The target is a GNAT family N-acetyltransferase from Bacillota.

Target sequence: MPDMLVKLYDLPDNSGLLAGLREKNIHIKRAMTADKSKLVDFVGAHFPENWRNESDCAFSRLPSNAFVAIKDKQIIGFALYDVVVRNFFGPTGVLEEYRGLGIGKALLLETLHAMHNEGYAYAIIGWVEAALDFYAKTVGAIAIPDSFPGPYRDLLALT

Starting binder: SDEELEARRRRASKEFDELYDKIVPGDDMSTSHLPPADRARLRAAFEEVNALALEILRRAARR

Modelled complex:
């Protein structure tokens, strides 16, 4: 369960994927503060409770640290950054019925591009489990040796 | 040589990319639905890429 390093200066272009999603009426955008409760409630309803806390944290600054996938004015997926510790990407999730359409890849790339535009040269994807090969394939992520539990050692459950 | 090590990393990366495209359907974020043997093949291919990347860093640090 390593943390993974991403070189933000080597990110693939996302414009084609975004255009394809728009044809399916799916839009990726940074979350507005006015929609905070909608995002926080969505995460709390569909994902682990600790992710709800991190989604709340994403509205602690402007612009928000949250990206959302939207279809028919409803949130169907999300990605956060700088909500675990600084420079970390995640958590991220897509509703099960909307998986396999490239939404997770689009959220990942839009969020990482935003991090790069803010001046980060690298990002960390923390506590990677089932998505390791996806991150390696999609963004060339490199596993950090001896990184578990890393900064997560300070969680109450791991003390 | 450093050039040979980088060439090996590029070849390993290409092999990982090709294996991934062959056995992972679509753009799913999780490979947990794949047969265990396929997950093991992907992990082994990734570990080769990762080991070469780390060796490149080790050589740079010794300079």
């Amino acid at each position: 369960m390593p943390d993974m390093l991403v070189k933000l200066y080597d990110l693939p272009d996302n414009s084609g994927l975004l255009a394809g999603l728009r044809e399916k009426n799916i839009h990726i955008k940074r979350a507005m503060t006015a929609d905070k409760s909608k995002l926080v409630d969505f995460v709390g309803a569909h994902f682990p409770e600790n992710w709800r806390n991190e989604s709340d944290c994403a509205f602690s600054r402007l612009p928000s640290n949250a990206f959302v996938a939207i279809k028919d004015k409803q949130i169907i997926g999300f990605a956060l950054y700088d909500v675990v510790v600084r420079n970390f990407f995640g958590p991220t999730g897509v509703l099960e019925e909307y998986r396999g359409l490239g939404i997770g890849k689009a959220l990942l790339l839009e969020t990482l591009h935003a991090m790069h535009n803010e001046g980060y040269a690298y990002a960390i994807i923390g506590w990677v489990e089932a998505a390791l090969d996806f991150y390696a394939k999609t963004v060339g992520a490199i596993a950090i040796p001896d990184s578990f539990p890393g900064p997560y050692r300070d969680l109450l459950a791991l003390t | 040589s450093d050039e040979e090590l980088e060439a090996r990393r590029r070849r390993a990366s290409k092999e990982f990319d090709e294996l991934y495209d062959k056995i992972v359907p679509g753009d799913d974020m999780s490979t947990s639905h794949l047969p265990p043997a396929d997950r093991a093949r992907l992990r082994a291919a990734f570990e080769e890429v990762n080991a070469l990347a780390l060796e490149i860093l080790r050589r740079a640090a010794r300079r």

All structures here are predicted, and every change in binding is a computational model's judgement, not a measurement.

The first trial puts glutamate in place of Asp17 and tryptophan in place of Arg43. Asp17, on the binder's first helix, forms a salt bridge with the target's Lys137, while Arg43, on the second, rests against Leu132. The variant ranks lower, and the starting sequence remains the working design. No reliable pose emerges, so contacts cannot explain the loss.

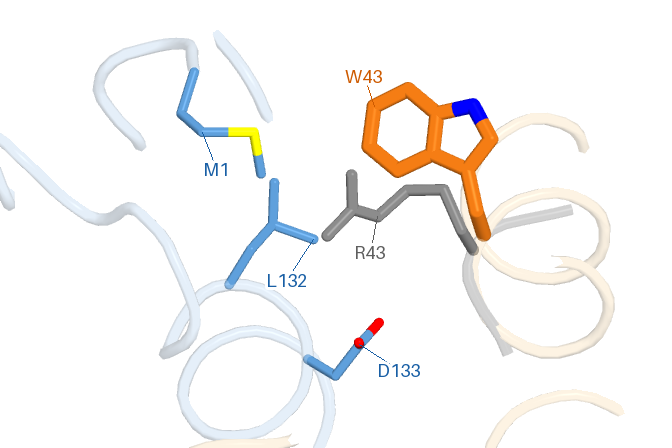
Tryptophan in place of Arg43 near the target's Met1, Leu132 and Asp133, with the old side chain gray, the new one orange and target residues blue. Only one of the repeated predictions is pictured each time, with dashes for its possible hydrogen bonds; the text goes by what most predictions agree on, which may be fewer bonds.

Next come glutamate in place of Asp28, a loop residue grazing the target's Arg99 and Phe134, and arginine in place of Val49, which has no steady contact from the second helix. The modelled interface improves, and this becomes the working design. Glu28 stays peripheral, but Arg49 lies against the target's Ala136 and hydrogen bonds to the backbone of Gly140 and Ala141. Arginine's reach toward backbone carbonyls probably helps, although the replacements are not tested separately. The binder's Asp17 now packs on Lys137 without the salt bridge.

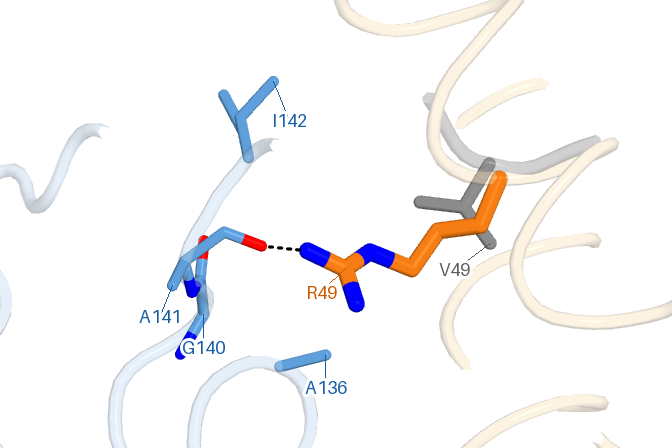
Arginine in place of Val49, with the target's Ala136, Gly140, Ala141 and Ile142.

The third trial has phenylalanine in place of Tyr20 and glutamine in place of Asn50. Tyr20 lies across the target's Asp133, Phe134 and Lys137; Asn50 touches Ile142 and Ala143 and hydrogen bonds to the latter's backbone. The ranking is essentially unchanged, and neither replacement is kept. Phe20 preserves the packing, suggesting the hydroxyl is dispensable. Gln50 keeps the hydrogen bond, though both it and the binder's Ala53 lose touch with Ile142.

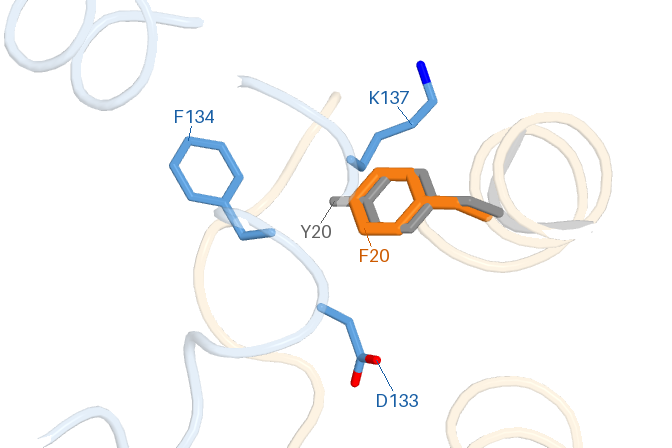
Phenylalanine in place of Tyr20, beside the target's Asp133, Phe134 and Lys137.

Threonine in place of Ser30, glutamine in place of Arg43 and leucine in place of Arg49 follow together. The first two originals only brush the target's Ala130 and Leu132, respectively, whereas Arg49 bonds to its backbone. This combination ranks lower. Thr30 packs on Ala130 and Asp17 recovers its salt bridge, but Gln43 and Leu49 make no steady contact. Leucine's side chain cannot donate hydrogen bonds, which is the likeliest cost.

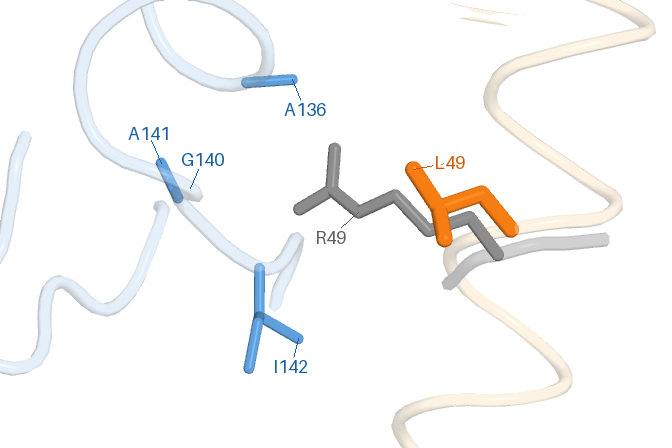
Leucine in place of Arg49, near the target's Ala136, Gly140, Ala141 and Ile142.

Trial five puts leucine in place of Tyr20, the ring against the target's Phe134, and alanine in place of Asn50, the partner of its Ala143 backbone. The modelled interface deteriorates sharply, leaving no trustworthy pose. Losing the flat aromatic face, the amide's hydrogen bond, or both could be responsible.

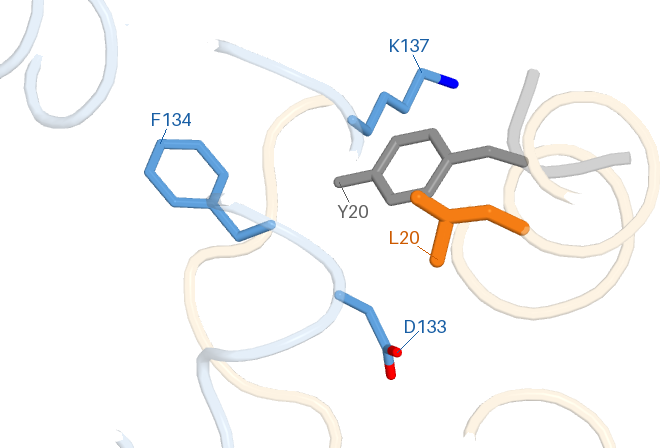
Leucine in place of Tyr20, with the target's Asp133, Phe134 and Lys137.

On the first helix, the next replacements are histidine in place of Phe16, which covers the target's Asp133, Ala136 and Lys137, and asparagine in place of Asp17, which leans on Lys137. The pair ranks higher, and both enter the working design. His16 packs only on Asp133 but also hydrogen bonds to it, and Asn17 stays on Lys137. In the binder's loop, Thr31 trades its hydrogen bond to Asp133 for another to the Ala130 backbone. A polar ring plausibly suits the carboxylate better than phenylalanine does, though Asn17 may contribute.

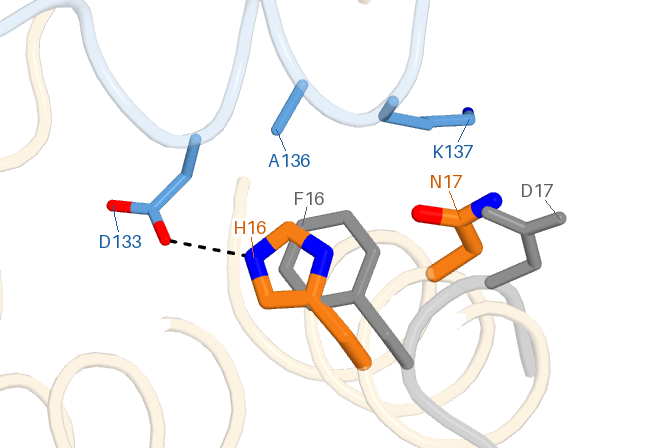
Histidine in place of Phe16 and asparagine in place of Asp17, beside the target's Asp133, Ala136 and Lys137.

Trial seven tries glycine in place of Met29 and tyrosine in place of Leu54. Met29 reaches from the loop to the target's Ala131, Phe134 and Tyr135, and Leu54 sits on Ile142 and Pro145. Here the modelled interface deteriorates. Gly29 barely meets the target and Tyr54 keeps only Pro145. The binder's Asp27 and Phe46 pick up contacts, but these apparently do not offset the thinner packing or a more flexible loop.

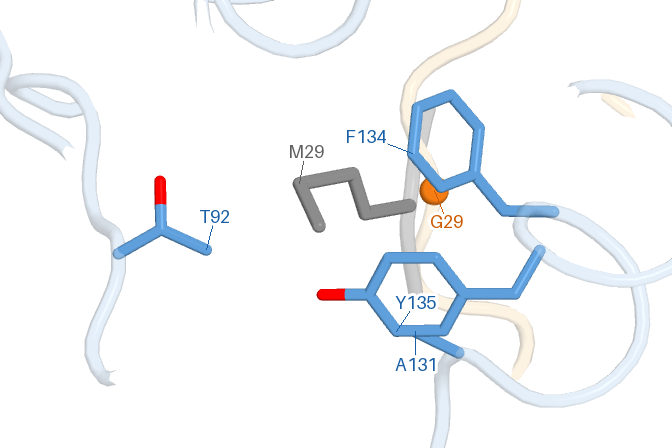
Glycine in place of Met29, with the target's Thr92, Ala131, Phe134 and Tyr135.

Then come glutamine in place of Asp21, tryptophan in place of Leu54 and phenylalanine in place of Ser30. Asp21 is salt-bridged to the target's Lys137, Leu54 covers Ile142 and Pro145, and Ser30 skims Ala130. The result ranks far lower. Trp54 spreads from Ile142 to Pro145 and bonds to the Ala143 backbone, and Phe30 packs on Ala130 and Ala131. However, Gln21 retains only a hydrogen bond to Lys137, the binder's Thr31 loses both bonds to Ala130, and Met29 leaves Tyr135. The added surface seems a poor exchange for those anchors.

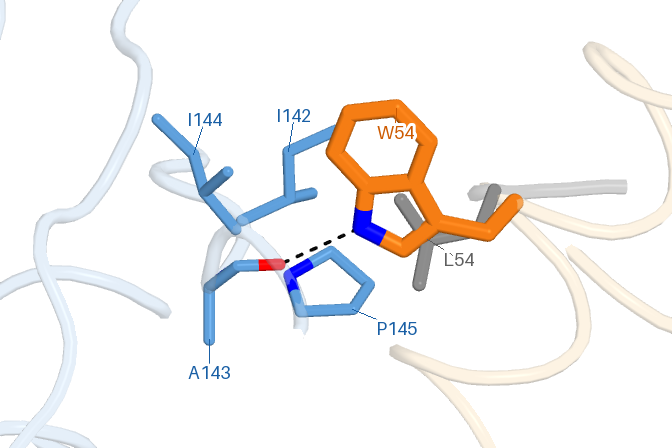
Tryptophan in place of Leu54, alongside the target's Ile142, Ala143, Ile144 and Pro145.

The ninth trial combines glycine in place of Asn17, tryptophan in place of Leu42 and histidine in place of Asn50. The originals touch the target's Lys137, Asp133 and Ala143, respectively. It ranks much lower, with no dependable pose. Glycine may weaken the first helix and the rings may crowd the interface, but no contacts are available to decide.

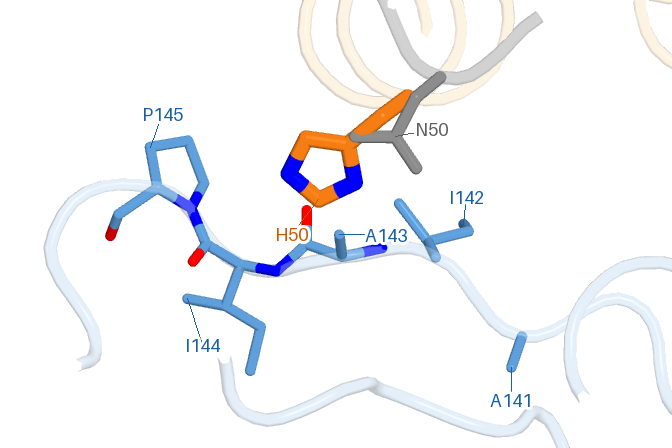
Histidine in place of Asn50, laid onto the earlier design's pose, with the target's Ala141 through Pro145.

Trial ten uses phenylalanine in place of His16, isoleucine in place of Met29 and valine in place of Arg49. His16 bonds to the target's Asp133, Met29 packs around Phe134, and Arg49 bonds to the Ala141 backbone. The modelled interface deteriorates badly, and the binder cannot be placed with confidence. Two hydrogen-bonding side chains have reverted to their starting hydrophobic forms, a plausible cause, though the branched Ile29 may also matter.

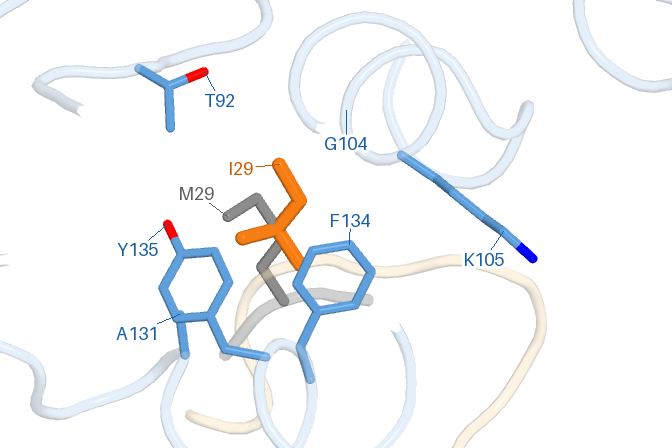
Isoleucine in place of Met29, near the target's Ala131, Phe134 and Tyr135.

Along the second helix come glycine in place of Arg43, which just reaches the target's Leu132, and glutamate in place of Asn50, which bonds to Ala143. The ranking falls far lower. Glu50 still hydrogen bonds to the Ala143 backbone and adds Ile142, while Gly43 makes no steady contact. The binder's Arg49 gains a bond to Gly140, but Phe46 loses Ala143 and Leu54 loses Ile142. These shifts hardly explain so large a drop; helix destabilization by glycine or a partly buried charge might.

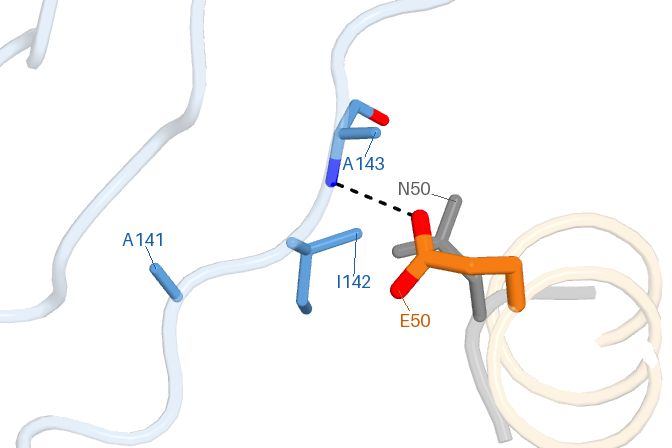
Glutamate in place of Asn50, with the target's Ala141, Ile142 and Ala143.

The twelfth trial puts histidine in place of Leu42, which packs on the target's Asp133, and lysine in place of Arg49, which meets Ala136 and Ala141. A steep deterioration of the modelled interface follows, and the pose is uncertain. Positive charge at 49 may be insufficient without arginine's broad hydrogen-bonding group, but His42 could equally be the problem.

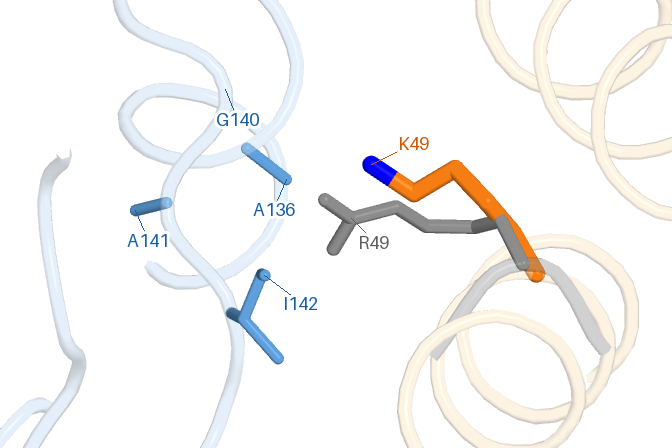
Lysine in place of Arg49, near the target's Ala136, Gly140, Ala141 and Ile142.

Next are aspartate in place of Asn17, glutamate in place of Met29 and lysine in place of Arg43. Asn17 rests on the target's Lys137, Met29 on Ala131, Phe134 and Tyr135, and Arg43 lightly on Leu132. The variant ranks about level and is not adopted. Asp17 still packs on Lys137, Glu29 keeps only Phe134, Lys43 has no steady partner, and the binder's Phe46 gains Asp133. Methionine's full set of contacts therefore seems not to be essential.

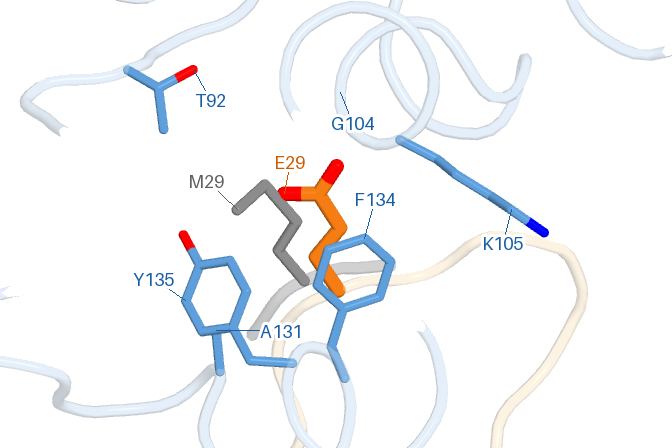
Glutamate in place of Met29, with the target's Lys105, Ala131, Phe134 and Tyr135.

Trial fourteen has glutamate in place of Ser32, at the fringe of the target's Ala130, and lysine in place of Leu54, on Ile142 and Pro145. It ranks far lower and yields no credible pose. A charge over that hydrophobic patch would be unfavorable, though the effect of Glu32 is unknown.

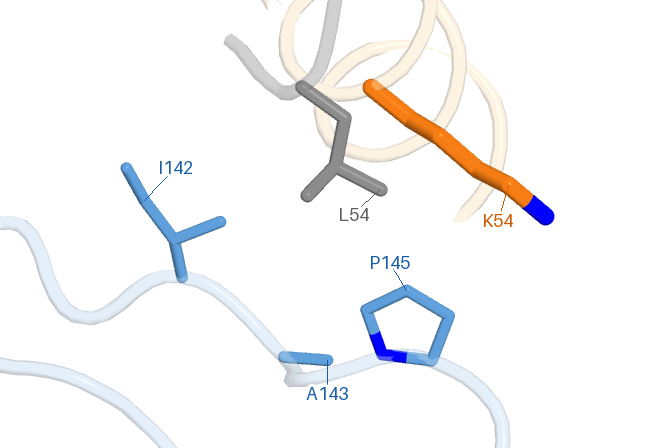
Lysine in place of Leu54, beside the target's Ile142, Ala143 and Pro145.

Glutamine in place of Asn17 is then paired with phenylalanine in place of Met29, again altering contacts with the target's Lys137 and the patch around Phe134. The modelled interface deteriorates greatly. Gln17 scarcely reaches Lys137, and Phe29 packs on Gly104 and Phe134, giving up Ala131 and Tyr135. The binder's Thr31 also loses one hydrogen bond to Ala130, hinting that the rigid ring disturbs the loop.

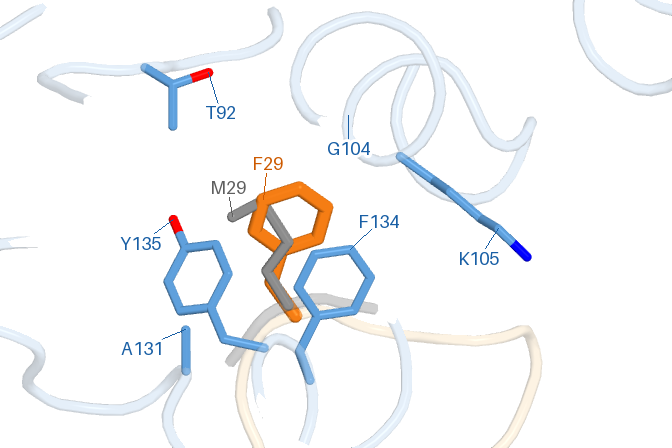
Phenylalanine in place of Met29, with the target's Gly104, Ala131, Phe134 and Tyr135.

Trial sixteen puts glutamate in place of Arg9, phenylalanine in place of Tyr20 and leucine in place of Ile23. Of these first-helix residues, only Tyr20 steadily touches the target, at Asp133, Phe134 and Lys137. The variant ranks higher and becomes the working design. Phe20 keeps those contacts, Glu9 and Leu23 make no steady ones, and the binder's Asp21 adds packing to its salt bridge with Lys137. The contacts explain little, and Phe20 brought no gain alongside Gln50 earlier, so an effect on the binder's own fold is possible.

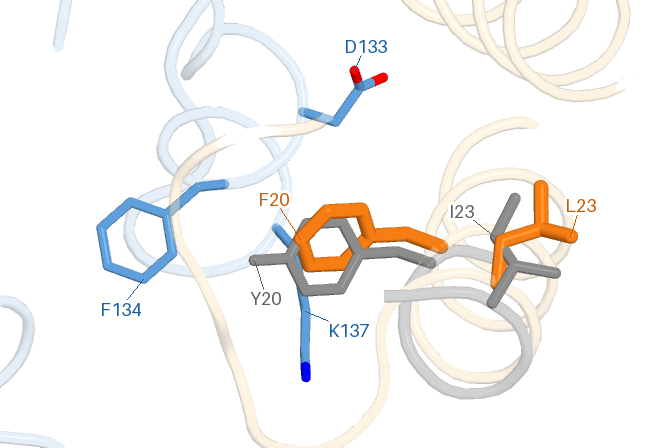
Phenylalanine in place of Tyr20 and leucine in place of Ile23, with the target's Asp133, Phe134 and Lys137.

This design is the best overall, ranking far higher than the start with a confidently predicted interface. It carries Glu9, His16, Asn17, Phe20, Leu23, Glu28 and Arg49.

Final binder: SDEELEARERRASKEHNELFDKLVPGDEMSTSHLPPADRARLRAAFEERNALALEILRRAARR

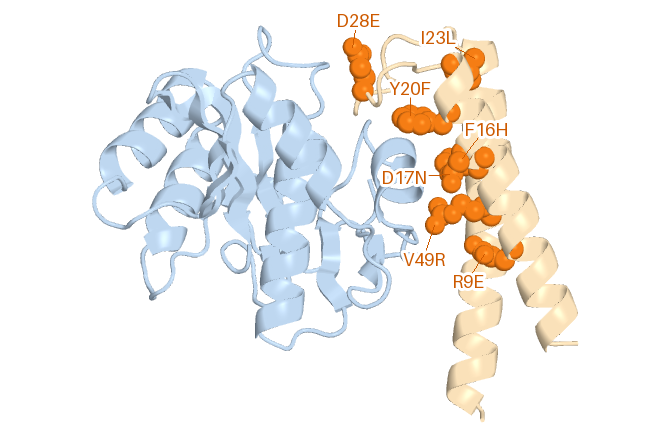
The final complex, with the target pale blue, the binder pale orange and side chains that differ from the start as orange spheres.

The predictions favor a binder that grips the target's helix from Leu132 to Lys137 and bonds to exposed backbone on either side. On the binder's first helix, that means histidine at 16 for Asp133, asparagine or aspartate at 17, and phenylalanine or tyrosine at 20 against Phe134. Acidic Asp21 pairs with the target's Lys137, and the loop's Asp27 with both Lys105 and Lys137. The loop also favors an unbranched, flexible side chain at 29 and Thr31 bonded to the target's Ala130.

On the second helix, Leu42, Phe46, Ala53 and Leu54 supply hydrophobic packing, with Phe46 spanning the target's Met4, Leu132, Ala136 and Ala143. Arginine at 49 and an amide at 50 are favored for the target's backbone at Ala141 and Ala143. Changes to avoid include glycine in the helices, rings at 29, 30 or 42, large aromatics or charge at 54, and anything that dislodges Thr31. Each was tried only alongside other replacements, so these cautions remain inferences from the predictions.